# Designing a helical binder for a cyclophilin-like surface

How does a small helical protein hold on to a surface where nonpolar patches lie among charged side chains and polar backbone groups? Covering the nonpolar parts is favorable, but any polar group buried along the way loses its water and needs a new partner. That is the problem posed by this site on a cyclophilin TM1367-like domain-containing protein from Hyphomicrobiales.

Target sequence: MKLILNMAGRDTCAIEIWEDRYPAVAEALRKILPVTSIAQHGKIVGDLLYFCLPVVMPNEKPQTLTEICKERRAAKGTAGGSVCFYGPRQQICIYYGDDVSPEPFELSYCGEIIEGATEMELAAVKTWTSPGVPLTLRLA

Starting binder, 63 residues: MRFRLKDLSPELRKLYRELEELENAFPRLVIRFSNDPGDEELKREVIEIAAAIDEIIPKILRS

Here is the predicted structure of the unmutated complex.
């Protein structure tokens, strides 16, 4: 499932949602896409950009953030580029870099950035200093 | 959060309580905006909450 993230009126990156592994997340997203939201930087966690969606469901196949980062670093050499769903706050969490605090809370490691990783990093760094950035998410 | 509120200084505990209140409200307002994206007043309210969260975070990091 390929998605386009547009931040502040500009197509910023493409995201793959692994729907074979995370069918409930993929189905929930299909029901609401295209969708508008507001992005915020998750400064305390590190290299995190997040936004909320009208998706009410628990975490699918939950893993701790520590386990997700370990798995991605082993496969890709960095935690950067991971896309997670956090059910308790109805969030998509984009970890755009490797500076991620090891935390015990659990998420669904449901996808990754497949195009525009540099543009995403630049947009996320801008969000650090200019909070509340309008966005849209749509099927590619 | 790695710490329970009771294990923190009174000042830091207050900051985390304020942050928690804003972070609980933020998803509800963002979701309302997602369902009515033409509502400019709601958009401003959501951005104001985002800015309020952003103001607390440096105070926590300095502590």
């Amino acid at each position: 499932m390929k998605l386009i993230l547009n931040m502040a009126g500009r197509d910023t990156c493409a995201i793959e949602i692994w729907e074979d592994r995370y069918p409930a997340v993929a189905e929930a997203l299909r029901k609401i896409l295209p969708v508008t939201s507001i992005a915020q930087h998750g400064k305390i966690v590190g290299d995190l950009l997040y936004f909320c969606l009208p998706v009410v469901m628990p975490n699918e196949k939950p893993q701790t953030l520590t386990e997700i980062c370990k798995e991605r670093r082993a496969a890709k050499g960095t935690a950067g580029g991971s896309v997670c769903f956090y059910g308790p706050r109805q969030q998509i969490c984009i970890y755009y870099g490797d500076d991620v605090s090891p935390e015990p809370f659990e998420l669904s490691y449901c996808g990754e950035i497949i195009e525009g990783a540099t543009e995403m990093e630049l947009a996320a760094v801008k969000t650090w200093t200019s909070p509340g950035v309008p966005l849209t998410l749509r099927l590619a | 959060m790695r710490f329970r509120l009771k294990d923190l200084s009174p000042e830091l505990r207050k900051l985390y309580r304020e942050l928690e209140e804003l972070e609980n409200a933020f998803p509800r307002l963002v979701i309302r905006f997602s369902n009515d994206p033409g509502d400019e007043e709601l958009k401003r309210e959501v951005i104001e909450i985002a800015a309020a969260i952003d103001e607390i975070i440096p105070k926590i990091l300095r502590s």

All structures and outcomes here are computed, and none is measured.

At the start, the binder's first helix lies against target T36, I38, Y50, C52 and P54. Its second helix runs past target I38, Q40, P131 and G132 to K43 and I44. Each design makes substitutions in the incumbent, the best binder so far, and is compared with it.

## The connecting loop and the edges of the site

Q: What happens with P37->Q/V46->I?

A: Predicted affinity is lower, and the starting binder remains the incumbent. Originally P37, in the loop between the helices, rests on target T36, while V46 in the second helix meets target I38. The variant cannot be placed reliably on the target. Losing proline's rigidity may loosen the loop, but the two effects cannot be separated.

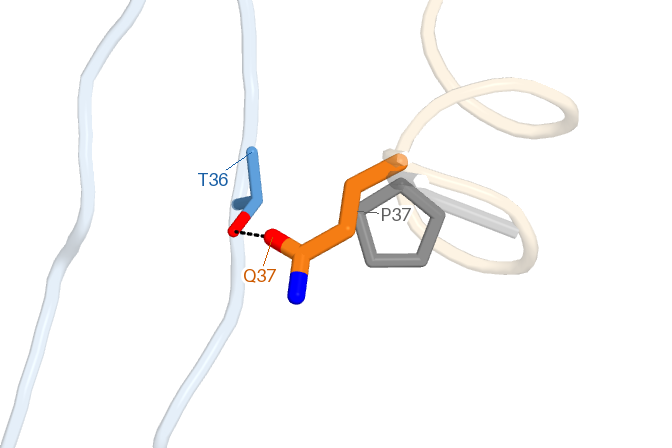
P37->Q beside target T36, with the old side chain gray, the new one orange and target residues blue, as in all the close-ups. Here and below, any dashes link polar atoms that lie close in one sampled model; only those that persist from model to model count as bonds in the text.

Q: How does N24->D, in the first helix, fare?

A: Computed binding is essentially unchanged, so the substitution is not kept. The asparagine only grazes target R89, whereas aspartate forms a salt bridge with it. Elsewhere, binder K43 leaves target P134. The charge pair may do little more than repay the cost of shedding water.

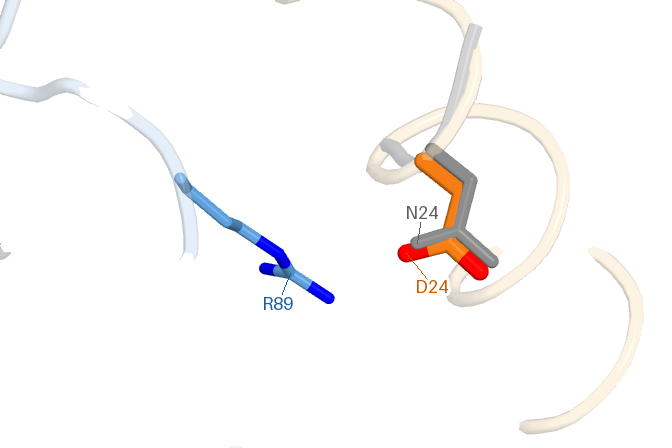
N24->D and target R89.

Q: What does R2->H/I53->T do?

A: The design is about level by the score, and the incumbent stands. Near the binder's N-terminus, histidine settles against target P104, where arginine had no lasting contact. Position 53 only skims target Q40 with either side chain. Both positions appear peripheral.

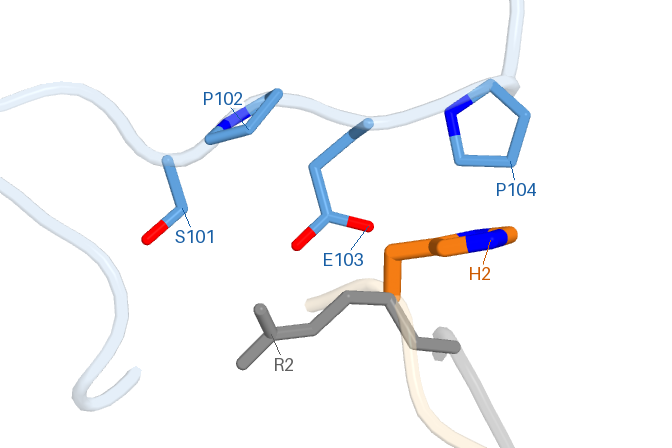
R2->H with target S101, P102, E103 and P104.

## Packing along both helices

Q: What follows from I31->L/P37->T/I60->M?

A: The modelled interaction gets weaker, and the design is dropped. In the incumbent, I31 nestles against target L53, P54 and Q90, P37 covers target T36, and I60 just reaches target I44. No dependable bound arrangement emerges for the variant. Leucine's different branching or the missing proline could each be responsible.

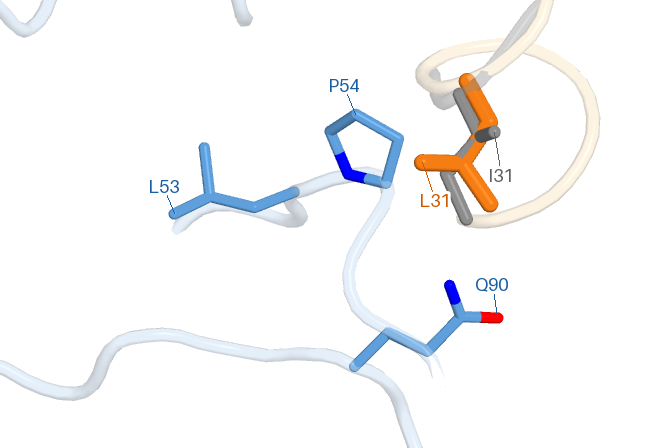
I31->L with target L53, P54 and Q90.

Q: How does I47->K, in the second helix, compare?

A: Predicted affinity stays about the same, and the incumbent is retained. Isoleucine lies against target G132, while lysine hydrogen-bonds to that residue's backbone. Binder I60 gains contact with target I44, and binder K43 loses target P134. Glycine leaves its backbone accessible, which may let either kind of contact serve.

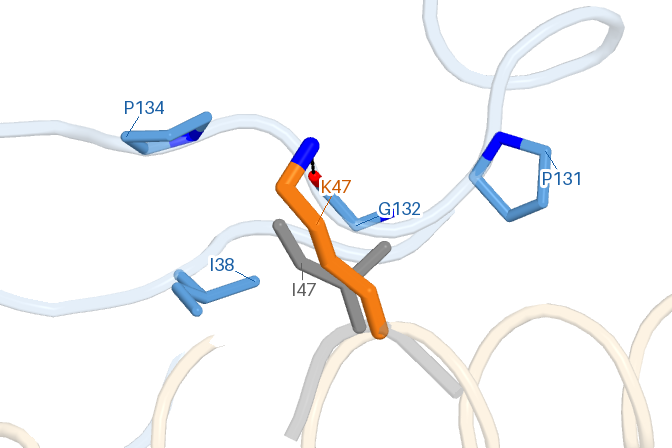
I47->K with target I38, P131, G132 and P134.

Q: What is the result of P37->T/V46->L/A50->S?

A: This design is inferior by the score and is set aside. The original residues meet target T36, I38 and Q40/P131, respectively, but the variant's position on the target is uncertain. Every design replacing P37 has now had this problem. That casts suspicion on the loop, although the proline has never been changed alone.

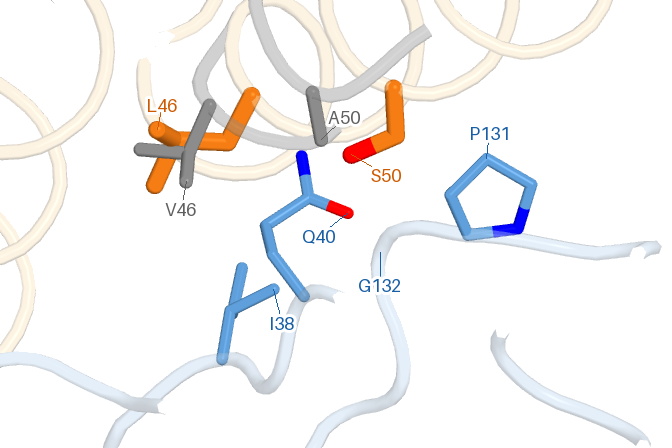
A50->S and V46->L with target I38, Q40, P131 and G132.

Q: Where does F33->L/A50->G/I57->P lead?

A: Computed binding goes down, leaving the incumbent in place. Before the change, F33 spans target T36 and I38, A50 hydrogen-bonds through its backbone to target Q40, and I57 leans on target K43 and I44. Afterward, the model finds no convincing complex. Leucine offers less surface than phenylalanine, and glycine and proline both tend to destabilize helices, so several causes are plausible.

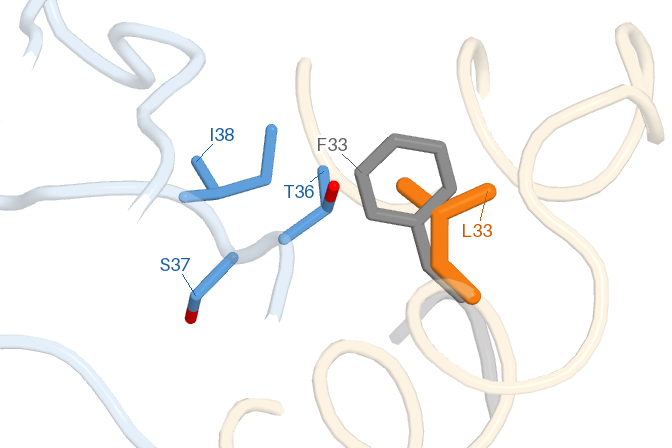
F33->L with target T36, S37 and I38, the variant laid onto the earlier design's pose.

## The second helix and the target's 40–44 stretch

Q: What is the effect of I57->Q?

A: The design is predicted to bind far more tightly and becomes the incumbent. Like isoleucine, glutamine lies against target K43 and I44, but it also hydrogen-bonds to the backbone of target H41, K43 and I44. Here the target passes from a strand into a helix. The likely explanation is that an amide, both donor and acceptor, satisfies backbone groups that a hydrocarbon can only cover.

Other contacts shift too. Binder E23 hydrogen-bonds to target Y50, P27 reaches target R89, and I60 meets target I44. Binder F26 leaves target Q40 and Y50, and A50 leaves target P131.

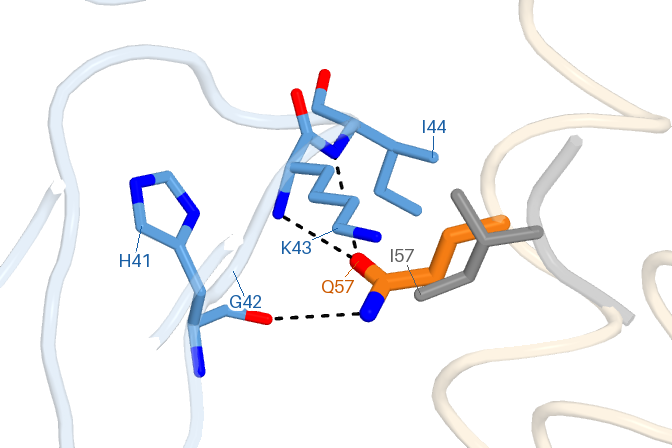
I57->Q with target H41, G42, K43 and I44.

Q: What does A50->S do on its own?

A: The modelled interaction is about as strong as before, and alanine stays. Serine preserves the backbone hydrogen bond to target Q40 and adds side-chain bonds to Q40 and the backbone of target G132. Binder F26 and P58 also pick up target Q40 and K43, respectively. The new bonds perhaps only replace those made with water.

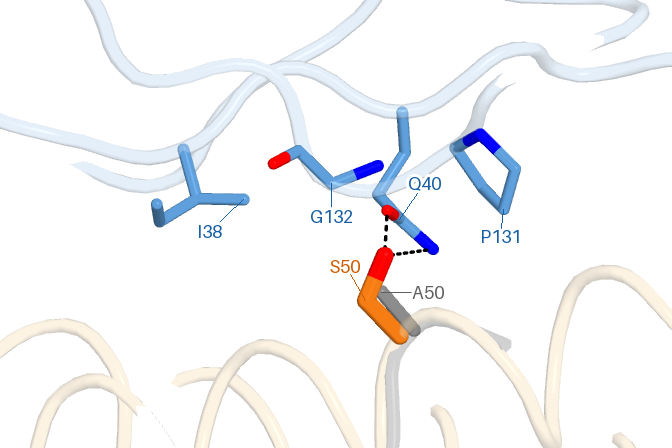
A50->S with target I38, Q40, P131 and G132.

Q: How does N24->D/I47->V turn out?

A: There is little change in predicted affinity, and neither substitution is adopted. Binder N24 already hydrogen-bonds to target R89 in this incumbent, and aspartate turns that into a salt bridge. The shorter valine only brushes target G132 and I38. Binder F26 regains target Q40, while A50 loses its bond to it. As before, an acid at 24 brings no evident advantage.

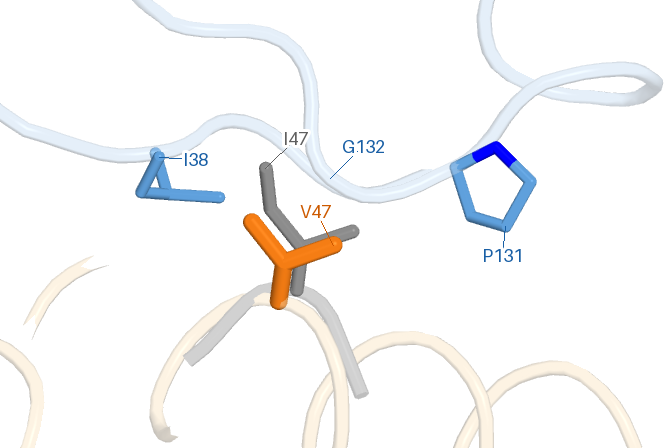
I47->V with target I38, P131 and G132.

## Around target C52, G132 and W128

Q: What comes of P27->R/V46->I/I47->K?

A: Computed binding goes up sharply, and this design is the new incumbent. In the first helix, arginine keeps proline's contacts with target C52 and R89 and extends to Q90. I46 continues to cover target I38, and K47 hydrogen-bonds to the backbone of target G132. Binder F26, V30 and A50 gain packing, while N24 and S34 lose hydrogen bonds.

Removing a proline may steady the helix, and isoleucine may fill its space better, but no substitution can claim the gain individually. I47->K alone was neutral on the starting binder. V46->I is evidently tolerated here, adding to the suspicion that P37->Q caused the first design's trouble.

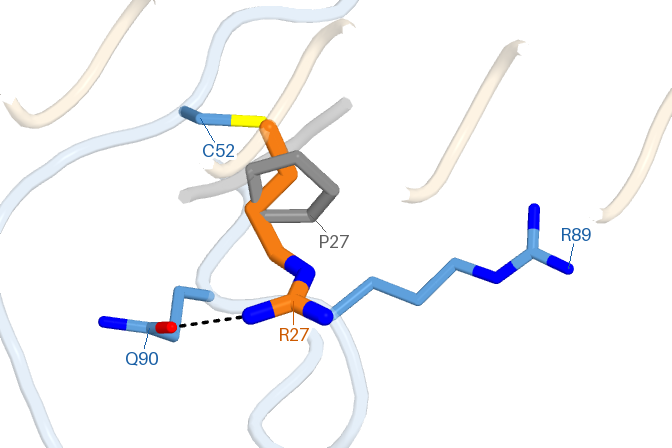
P27->R with target C52, R89 and Q90.

Q: What happens with K47->L/P58->R?

A: The design is superior by the score and takes over as incumbent. Leucine trades the hydrogen bond to target G132 for packing. P58 had no persistent contact, but arginine lies along target K43 and W128 and hydrogen-bonds to the W128 backbone, despite bringing a positive charge near the lysine. Longer reach and the removal of another helical proline may help, though leucine's share is unknown.

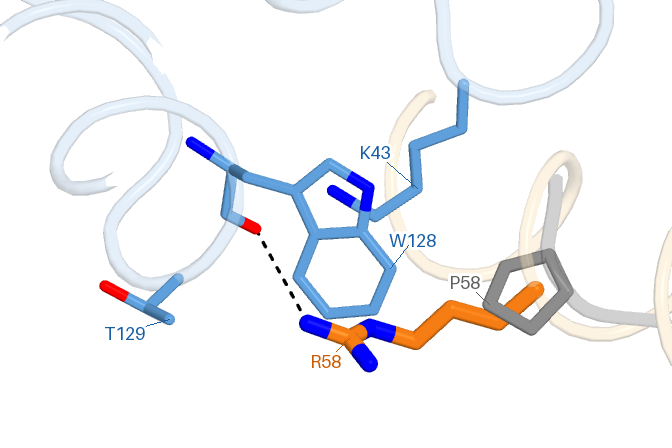
P58->R with target K43, W128 and T129.

## Around target P54 and P131

Q: How does E20->D/S34->T/A50->S compare?

A: Computed binding holds roughly steady, so the incumbent stays. D20 forms a salt bridge with target R89, where glutamate had no regular partner. T34 sits against target V35 and P54, which serine only grazed. S50 adds a hydrogen bond to target Q40 but gives up P131. Among other shifts, binder R27 bonds to target Q90 and R58 loses its bond to target W128. The gains and losses may cancel.

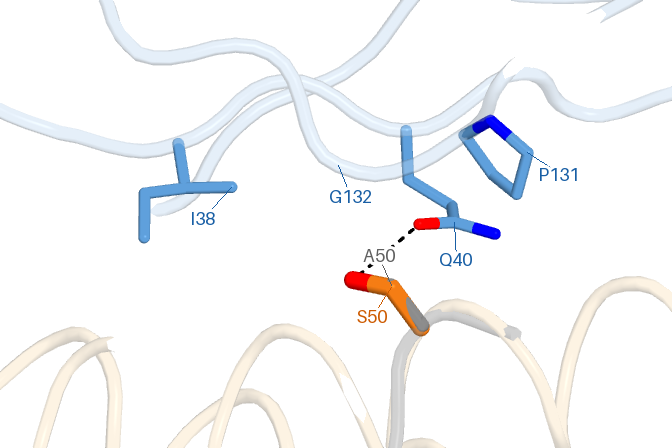
A50->S with target I38, Q40, P131 and G132.

Q: What does I31->Y/S34->Y do?

A: This design is predicted to bind more weakly and is not kept. Y34 gains packing against target V35 and P54, but Y31 loses isoleucine's fit with target L53 and Q90 and scarcely reaches P54. Binder F26 and F33 add contacts, while A50 loses target P131 and R58 its bond to target W128. Two neighboring aromatic rings may be too bulky for this patch.

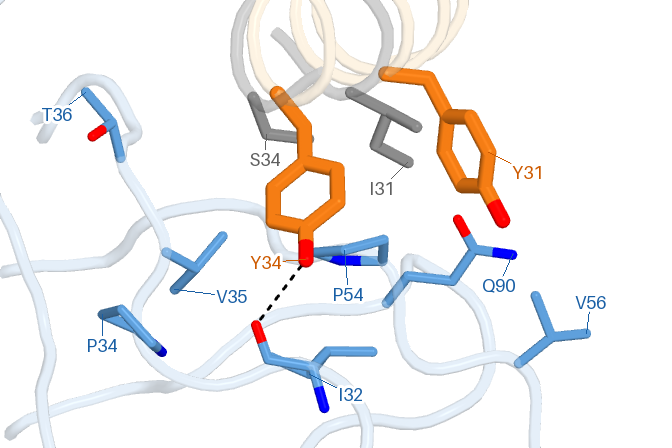
S34->Y and I31->Y with target residues including V35, T36, P54 and Q90.

Q: What is the effect of D54->N, in the second helix?

A: Predicted affinity barely moves, and aspartate is retained. The salt bridge to target K43 becomes a hydrogen bond, while packing on target P131 persists. Binder I53 gains target Q40, and R58 loses both its contacts with target W128 and its closeness to K43's charge. A neutral polar partner for the lysine seems sufficient.

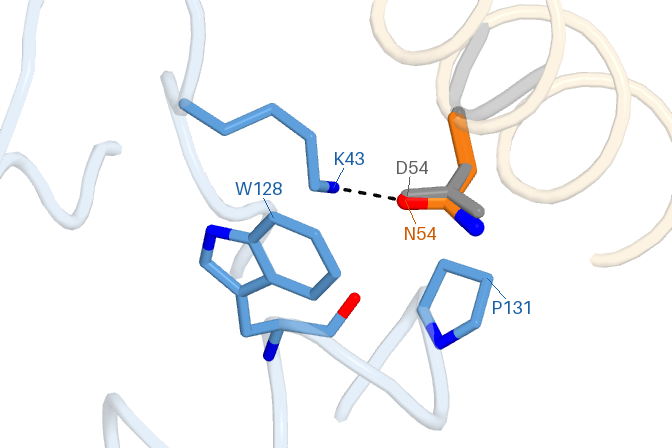
D54->N with target K43, W128 and P131.

Q: How does A51->V, in the same helix, fare?

A: The modelled interaction is much the same, and the incumbent is unchanged. Both side chains make only glancing contact with target P131, so the extra carbons apparently find little to cover.

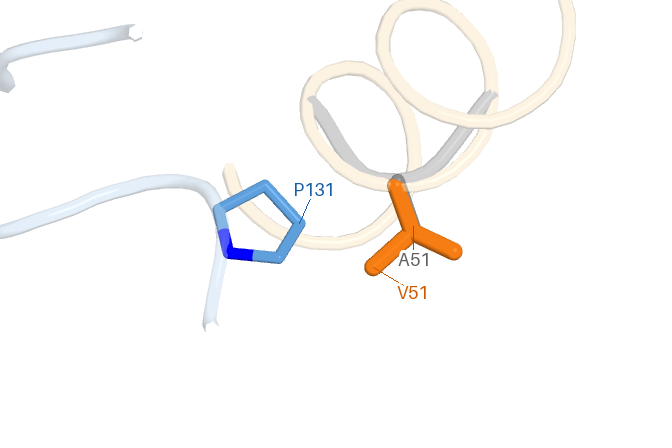
A51->V beside target P131.

## What this target wants from a binder

The best design carries P27->R/V46->I/I47->L/I57->Q/P58->R relative to the start. It has a confidently modelled interface and is predicted to bind far more tightly.

Final sequence: MRFRLKDLSPELRKLYRELEELENAFRRLVIRFSNDPGDEELKREILEIAAAIDEIQRKILRS

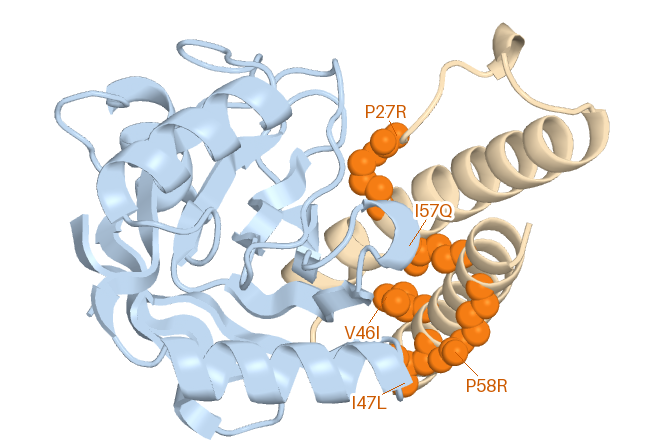
The final complex, with the target pale blue, the binder pale orange and side chains that differ from the start as orange spheres.

The predictions most clearly favor glutamine at binder position 57, where it meets the backbone of target H41, K43 and I44. They also favor nonpolar packing from binder V30, I31, F33 and I46 across target I38, C52, L53 and P54, with small A50 beside target Q40 and a polar residue at 54 facing target K43. Arginines in place of the helical prolines at 27 and 58 belong to improved designs, though neither is tested alone. Position 47 accepts either packing or a hydrogen bond at target G132.

On evidence from combined substitutions, the predictions argue against replacing loop P37, putting tyrosines at both 31 and 34, or adding helix breakers to the second helix. Extra salt bridges to target R89 and extra hydrogen bonds from position 50 bring no clear computed gain.